Side-chain replacements in a minibinder against NADH-quinone oxidoreductase

The target is an NADH-quinone oxidoreductase from an unclassified member of the Elusimicrobiota, possibly a single domain of the protein.

Target sequence: MNPMIEQIQSKFPQAVTKIYEHNARRIYVDVKPEHIAAVAGFIYNDLSFRYVIASGIDTPEAIEILYHFSHDSTGLMLSVRAAIADKEKPAIGSLTSVIKGISWIEREIHELLGVDFTGHPNLKHLLLTDDWPQGDYPLRHDNKRK

Starting minibinder, 90 residues: GILRELVARFRNLLLLIEYADDDDEEEIEEYWKEAKKVAKQILKELKKYKISSKLYKRLEQIVRKMEDDDDPEPFAIHFLLLLDQILDNQ

Backbone model:
């Protein structure tokens, strides 16, 4: 197992629920949503990973957020997945106080999937028009437009 | 249509990259080269569609990040997610 992944698992044994090593350069770690800020902060600040981008995905069981990090000196790409089970009122702590530059992707995920990023300073529309119907989230499978 | 065919080709290239042998670095590089080419073709084809200028600029930015970043895959996956919105609305 990668030594940095061992550090994450050792430090957050109750937060890490699954580790998937696709190969030596691509590792996925599932983290309970309530622990995302602590785990991402450790990856970004203590392990010195570069934040790359995040993506939101509507699945049958949950709304998932994948946070992608790169350790440039080793070439490891680490994807942290948080699964938000409450699809009616999906919420997760904002990482804006932890990761520089993550504000824009959280606004995008919020407007497209309806995730409330708790503590985000400016959760306004980024890509959609201001008169876009509230509750109409284009990437949700239960999208009211269809 | 042409857009759906380009998106399908882009998705297939990402699958080829995902399941390629890690030791086949030249093969993976060739797949990325083609994927980046197809992404630019997708951007050109999208100009025929009525999408907001903000969304188009975001897609352009993601493609540039995919071309420039040492780890293009997260940007490529995100590109596909945004394209799904466009295809669902057509």
């Amino acid at each position: 197992m990668n030594p940095m992944i061992e550090q994450i698992q050792s430090k957050f044994p109750q937060a890490v629920t699954k580790i998937y090593e696709h190969n030596a350069r691509r590792i996925y770690v599932d983290v309970k949503p309530e622990h995302i800020a602590a785990v991402a902060g450790f990856i970004y600040n203590d392990l010195s990973f570069r934040y790359v981008i995040a993506s939101g995905i509507d699945t049958p069981e949950a709304i998932e957020i994948l946070y992608h990090f790169s350790h440039d000196s080793t070439g490891l790409m680490l994807s942290v997945r948080a699964a938000i089970a409450d699809k009616e009122k999906p919420a997760i702590g904002s990482l804006t106080s932890v990761i520089k530059g993550i504000s824009w992707i959280e606004r995008e995920i919020h407007e497209l999937l309806g995730v409330d990023f708790t503590g985000h300073p400016n959760l306004k529309h980024l890509l959609l028009t201001d008169d876009w119907p509230q509750g109409d989230y284009p990437l949700r499978h239960d999208n009211k437009r269809k | 249509g042409i857009l759906r065919e380009l998106v399908a080709r882009f998705r297939n290239l990402l699958l080829l990259i995902e399941y390629a042998d890690d030791d086949d670095e030249e093969e993976i590089e060739e797949y990325w080269k083609e994927a980046k080419k197809v992404a630019k073709q997708i951007l050109k084809e999208l100009k025929k569609y009525k999408i907001s200028s903000k969304l188009y600029k975001r897609l352009e930015q993601i493609v540039r990040k995919m071309e420039d970043d040492d780890d293009p895959e997260p940007f490529a996956i995100h590109f596909l997610l945004l394209l799904d919105q466009i295809l669902d609305n057509q």

The target site comprises strands bearing Arg26 and the stretch from Arg50 to Ile57, a helix bearing Glu108 and Leu112, and loops that include Leu127, Leu128, Trp132, Pro138 and Leu139. The starting binder meets it mainly through helix 4, the preceding loop and part of helix 3. All structures here are predictions, and every change in binding is a computational model's assessment of them, not a measurement.

The first step, K37E in binder helix 2, leaves predicted affinity about the same. Neither lysine nor glutamate keeps a contact with the target, which probably explains why reversing the charge matters so little. The starting sequence remains the working design.

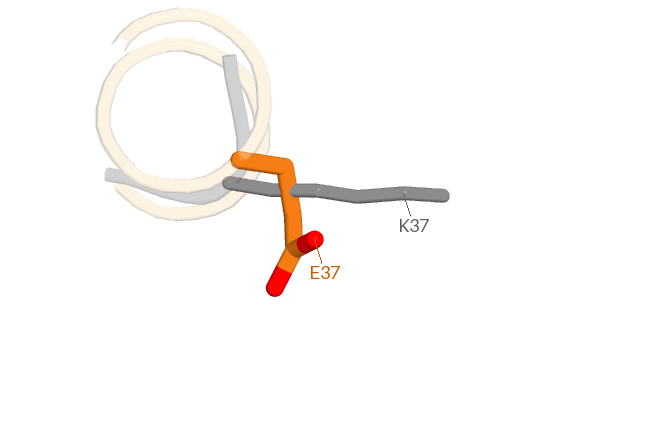
K37E is shown with the old side chain in gray and the new in orange, while target residues, blue in the close-ups, are too distant to appear here. Throughout, dashed lines are the polar contacts of just the one model drawn; the text goes by what most predictions agree on, which may be fewer bonds.

D24E, in a binder loop, is computed to be neutral and is not kept. The acidic side chain gains a methylene group but still finds no lasting partner on the target.

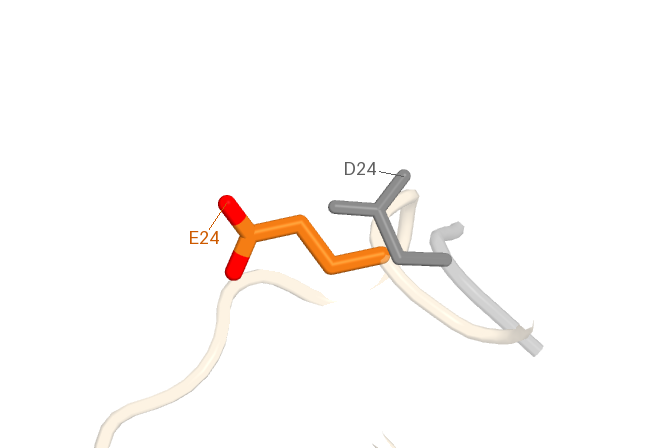
D24E, with no target residue near enough to draw.

With R58K in helix 3, predicted affinity is much lower, and arginine stays. Binder Arg58 forms a salt bridge with target Glu108 and rests against target Leu127. Lysine keeps the charge but lacks arginine's reach and flat guanidinium group, which may be needed to serve both partners. The variant cannot be placed reliably on the target, so this reading rests on the old contacts alone.

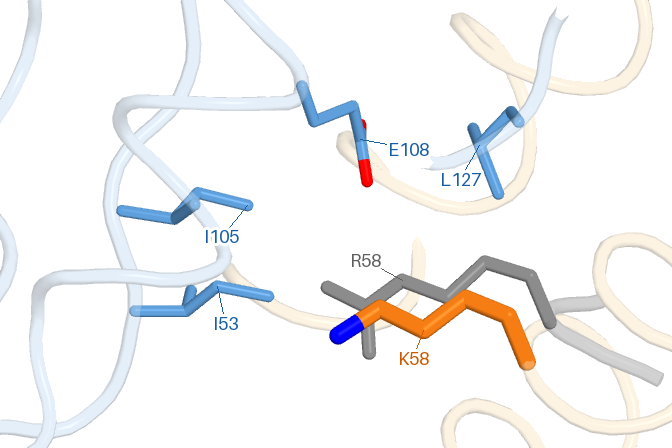
R58K beside target Ile53, Ile105, Glu108 and Leu127.

Q85F in helix 4 is computed to be favorable and enters the working design. The glutamine lies against target Pro138 and Leu139; phenylalanine keeps both and also reaches Leu128. An aromatic ring plausibly suits these nonpolar loop residues better than a polar amide does.

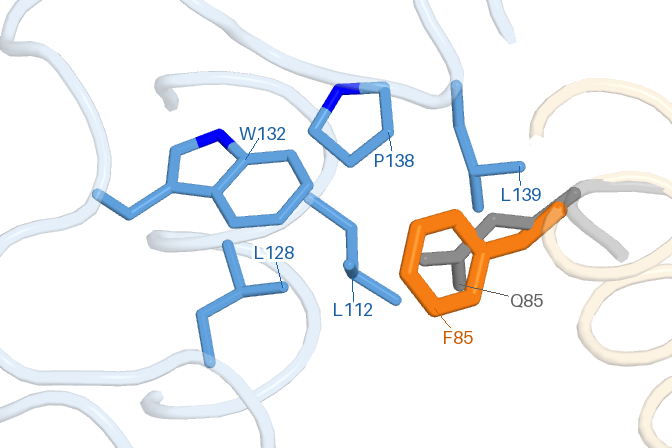
Q85F with target Leu112, Leu128, Trp132, Pro138 and Leu139.

H78Y, also in helix 4, is computed to be strongly unfavorable and is dropped. Binder His78 sits against target Ile53 and Ser55 and hydrogen bonds to Ser55 and Glu108, linking a strand to the helix. The tyrosine variant yields no trustworthy bound arrangement. Its longer side chain probably cannot fit the same space while supplying those bonds.

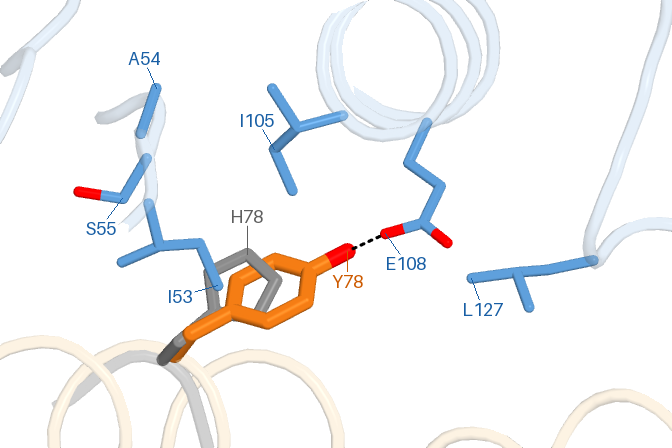
H78Y with target Ile53, Ala54, Ser55, Ile105, Glu108 and Leu127.

D88R, near the end of helix 4, makes no appreciable difference to predicted affinity, so the working design is unchanged. The aspartate's salt bridge with target Lys146 gives way to hydrogen bonds from arginine to target His141 and the backbone of Pro138. The exchange appears roughly even.

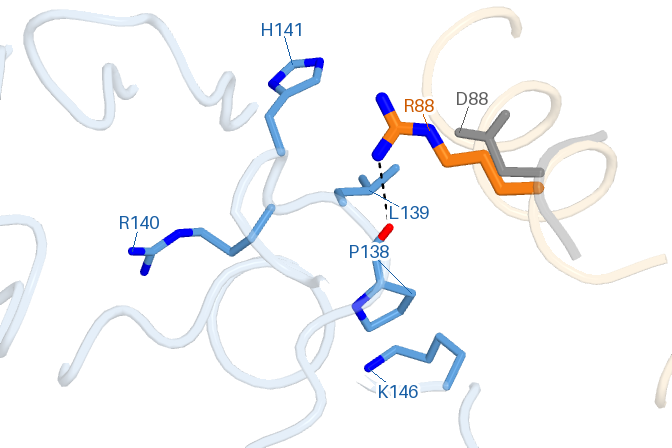
D88R near target Pro138, Leu139, Arg140, His141 and Lys146.

Predicted affinity is also level after D88Q, which is set aside. Glutamine gives up the salt bridge to target Lys146 and only grazes Pro138, suggesting that the bridge contributes little.

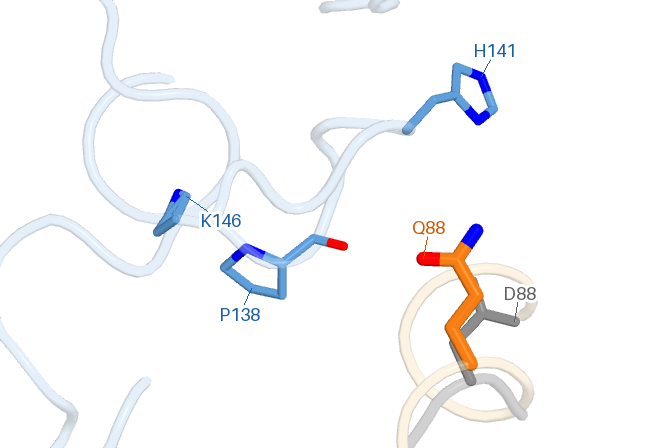
D88Q near target Pro138, His141 and Lys146.

The next step, L81F in helix 4, gives much lower predicted affinity and is discarded. In the working design, the leucine only brushes target Ser55, Gly56 and Leu139, whereas phenylalanine presses against Gly56, Leu112, Leu113 and Leu139. Its neighbors change too. Binder Leu82 comes against target Glu108, and binder His78 loses its close fit to target Ser55 while gaining contact with Ile105 and a hydrogen bond to the Ala54 backbone. The added contacts do not explain the loss, though the bulky ring may be forcing the helix into a poorer position.

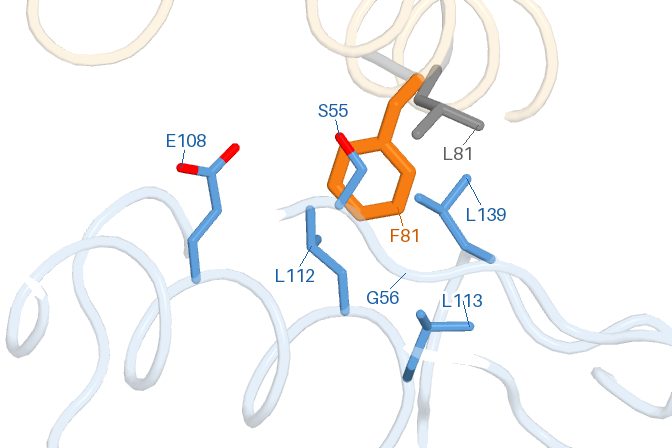
L81F among target Ser55, Gly56, Glu108, Leu112, Leu113 and Leu139.

Predicted affinity is higher with S52L, in the loop before helix 3, and it joins Q85F in the working design. Serine makes only a glancing contact with target Leu127, while leucine settles against Leu128. In addition, binder Lys54 now meets target Leu127, and binder Phe85 reaches target Leu112 and Trp132. The gain may come from both the new nonpolar contact and better seating of the phenylalanine.

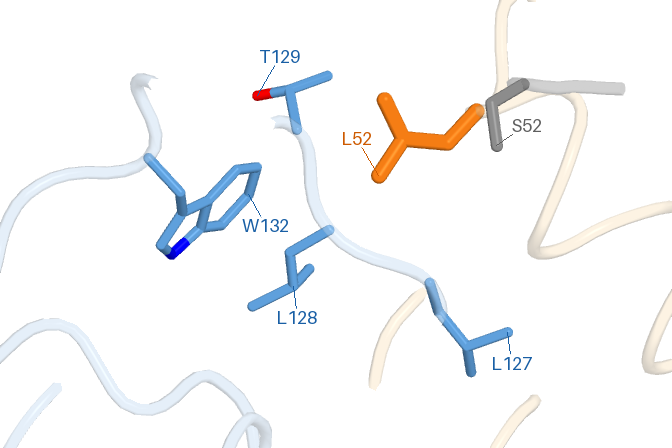
S52L with target Leu127, Leu128, Thr129 and Trp132.

K54P in helix 3 is computed to be unfavorable, so lysine is retained. Either residue lies against target Leu127, but with proline present, binder Phe85 loses target Leu112. Proline's constrained backbone may shift this part of the binder enough to loosen the ring's fit.

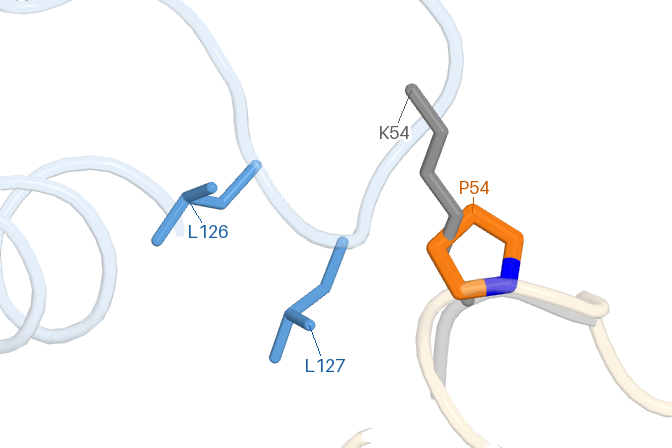
K54P beside target Leu126 and Leu127.

D88R is now tried on the design containing S52L+Q85F, and predicted affinity is higher. Here the aspartate has no persistent target partner. Arginine hydrogen bonds to target His141 and the backbone of Leu139, and also lies along Leu139. Unlike in the earlier attempt, it sacrifices no salt bridge and sits differently on the loop, either of which could account for the different result. The working design becomes S52L+Q85F+D88R.

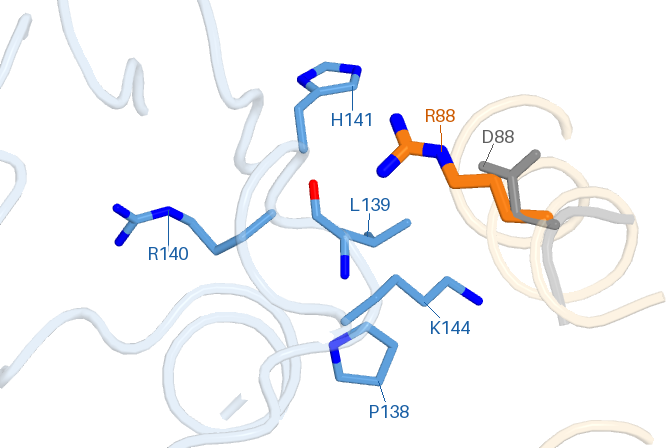
D88R near target Pro138, Leu139, Arg140, His141 and Lys144.

Repeating K54P on this background again lowers predicted affinity, and it is not adopted. Contact with target Leu127 survives, but binder Phe85 once more parts from target Leu112. The new arginine apparently does not offset that disturbance.

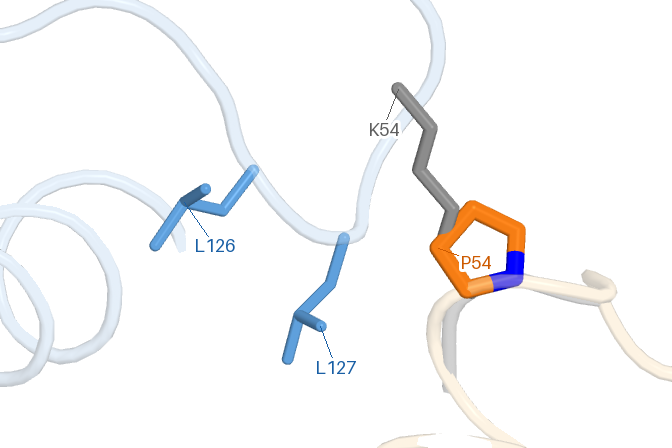
K54P with target Leu126 and Leu127.

K48R in helix 2 is computed to have essentially no effect and is left out. The charge is conserved, and neither side chain engages the target consistently.

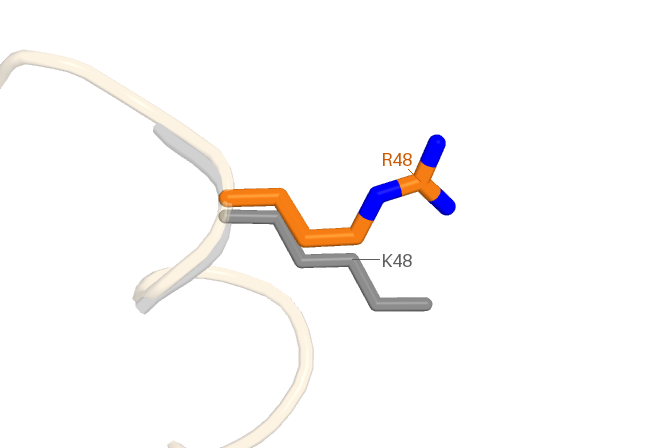
K48R, with no target residue within drawing range.

F85Q restores the starting residue, and predicted affinity is far lower. Binder Phe85 nestles among target Leu112, Leu128, Trp132, Pro138 and Leu139, while glutamine holds only Pro138 and Leu139. This loss is more pronounced than the original gain from Q85F, consistent with the ring having acquired further partners after S52L. Phenylalanine stays.

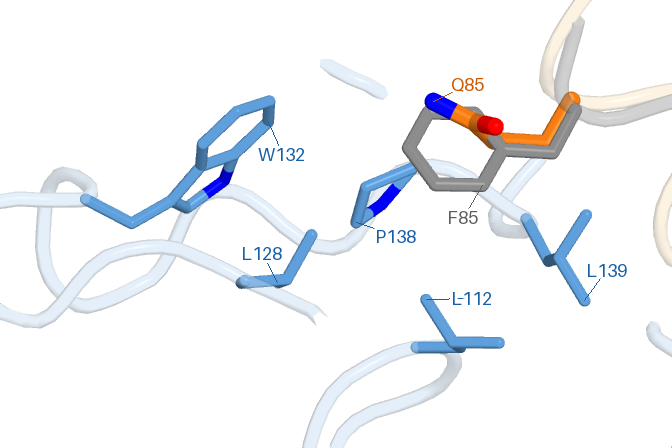
F85Q with target Leu112, Leu128, Trp132, Pro138 and Leu139.

The replacement L82Y in helix 4 is computed to be unfavorable and is not carried forward. Leucine lightly touches target Glu108 and Leu112. Tyrosine makes fuller contact with both, reaches Leu139 and hydrogen bonds to Glu108, but binder Phe85 loses target Leu112, Leu128 and Trp132. The tyrosine seems to win its contacts at the expense of more valuable ones a helical turn away.

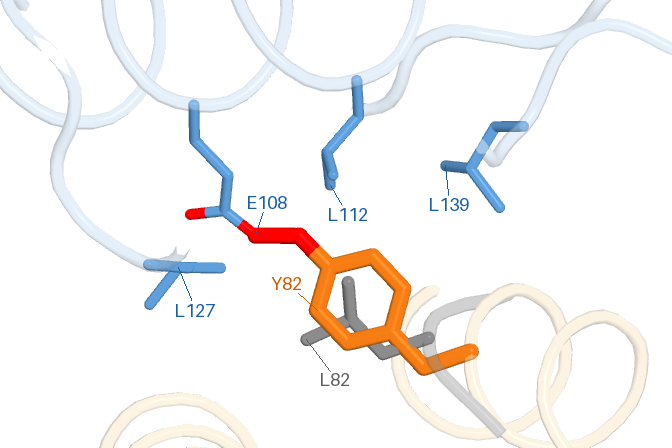
L82Y with target Glu108, Leu112, Leu127 and Leu139.

With Y31L in helix 2, predicted affinity holds about steady and the working design stands. Neither the aromatic nor the aliphatic side chain has a sustained contact with the target.

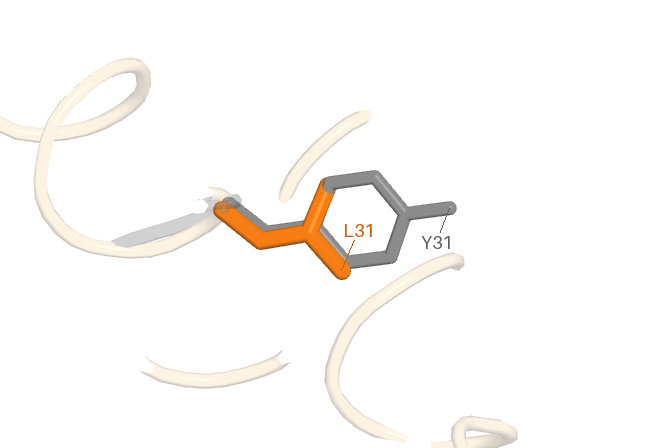
Y31L, with no target residue close enough to show.

The best design overall is S52L+Q85F+D88R. Its predicted affinity is much higher than that of the starting binder, and its interface is modelled with confidence.

Final sequence: GILRELVARFRNLLLLIEYADDDDEEEIEEYWKEAKKVAKQILKELKKYKILSKLYKRLEQIVRKMEDDDDPEPFAIHFLLLLDFILRNQ

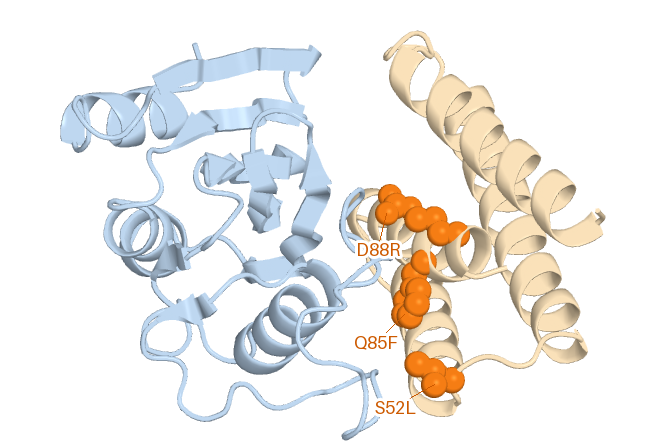
The whole final complex, with the target in pale blue, the binder in pale orange and the side chains changed by S52L+Q85F+D88R as orange spheres.

The predictions favor a binder that keeps a precise polar center: arginine at binder position 58 and histidine at 78, both engaging target Glu108. Beside it, they favor nonpolar coverage of the target's loops, with phenylalanine at 85 in the patch formed by target Leu112, Leu128, Trp132, Pro138 and Leu139, and leucine at 52 against target Leu128. Arginine at 88 adds hydrogen bonds at the edge of that patch, though its benefit appears only once binder Leu52 is present, so a neutral replacement can merit retesting after the interface changes.

On the strand side of the modelled interface, binder Pro74 and Phe75 cover the area around target Val52, binder Asp69 and Asp71 pair with target Arg50, and binder Glu73 pairs with target Arg26. Nonpolar and acidic side chains respectively look well matched there, but no step tests them.

The predictions argue against lysine at binder position 58, tyrosine at 78, proline at 54 and a return to glutamine at 85. They also prefer leucine to the aromatic residues tried at 81 and 82, where added bulk makes new contacts but alters those of binder His78 or Phe85. The replacements away from the interface, at binder positions 24, 31, 37 and 48, offer no computed gain.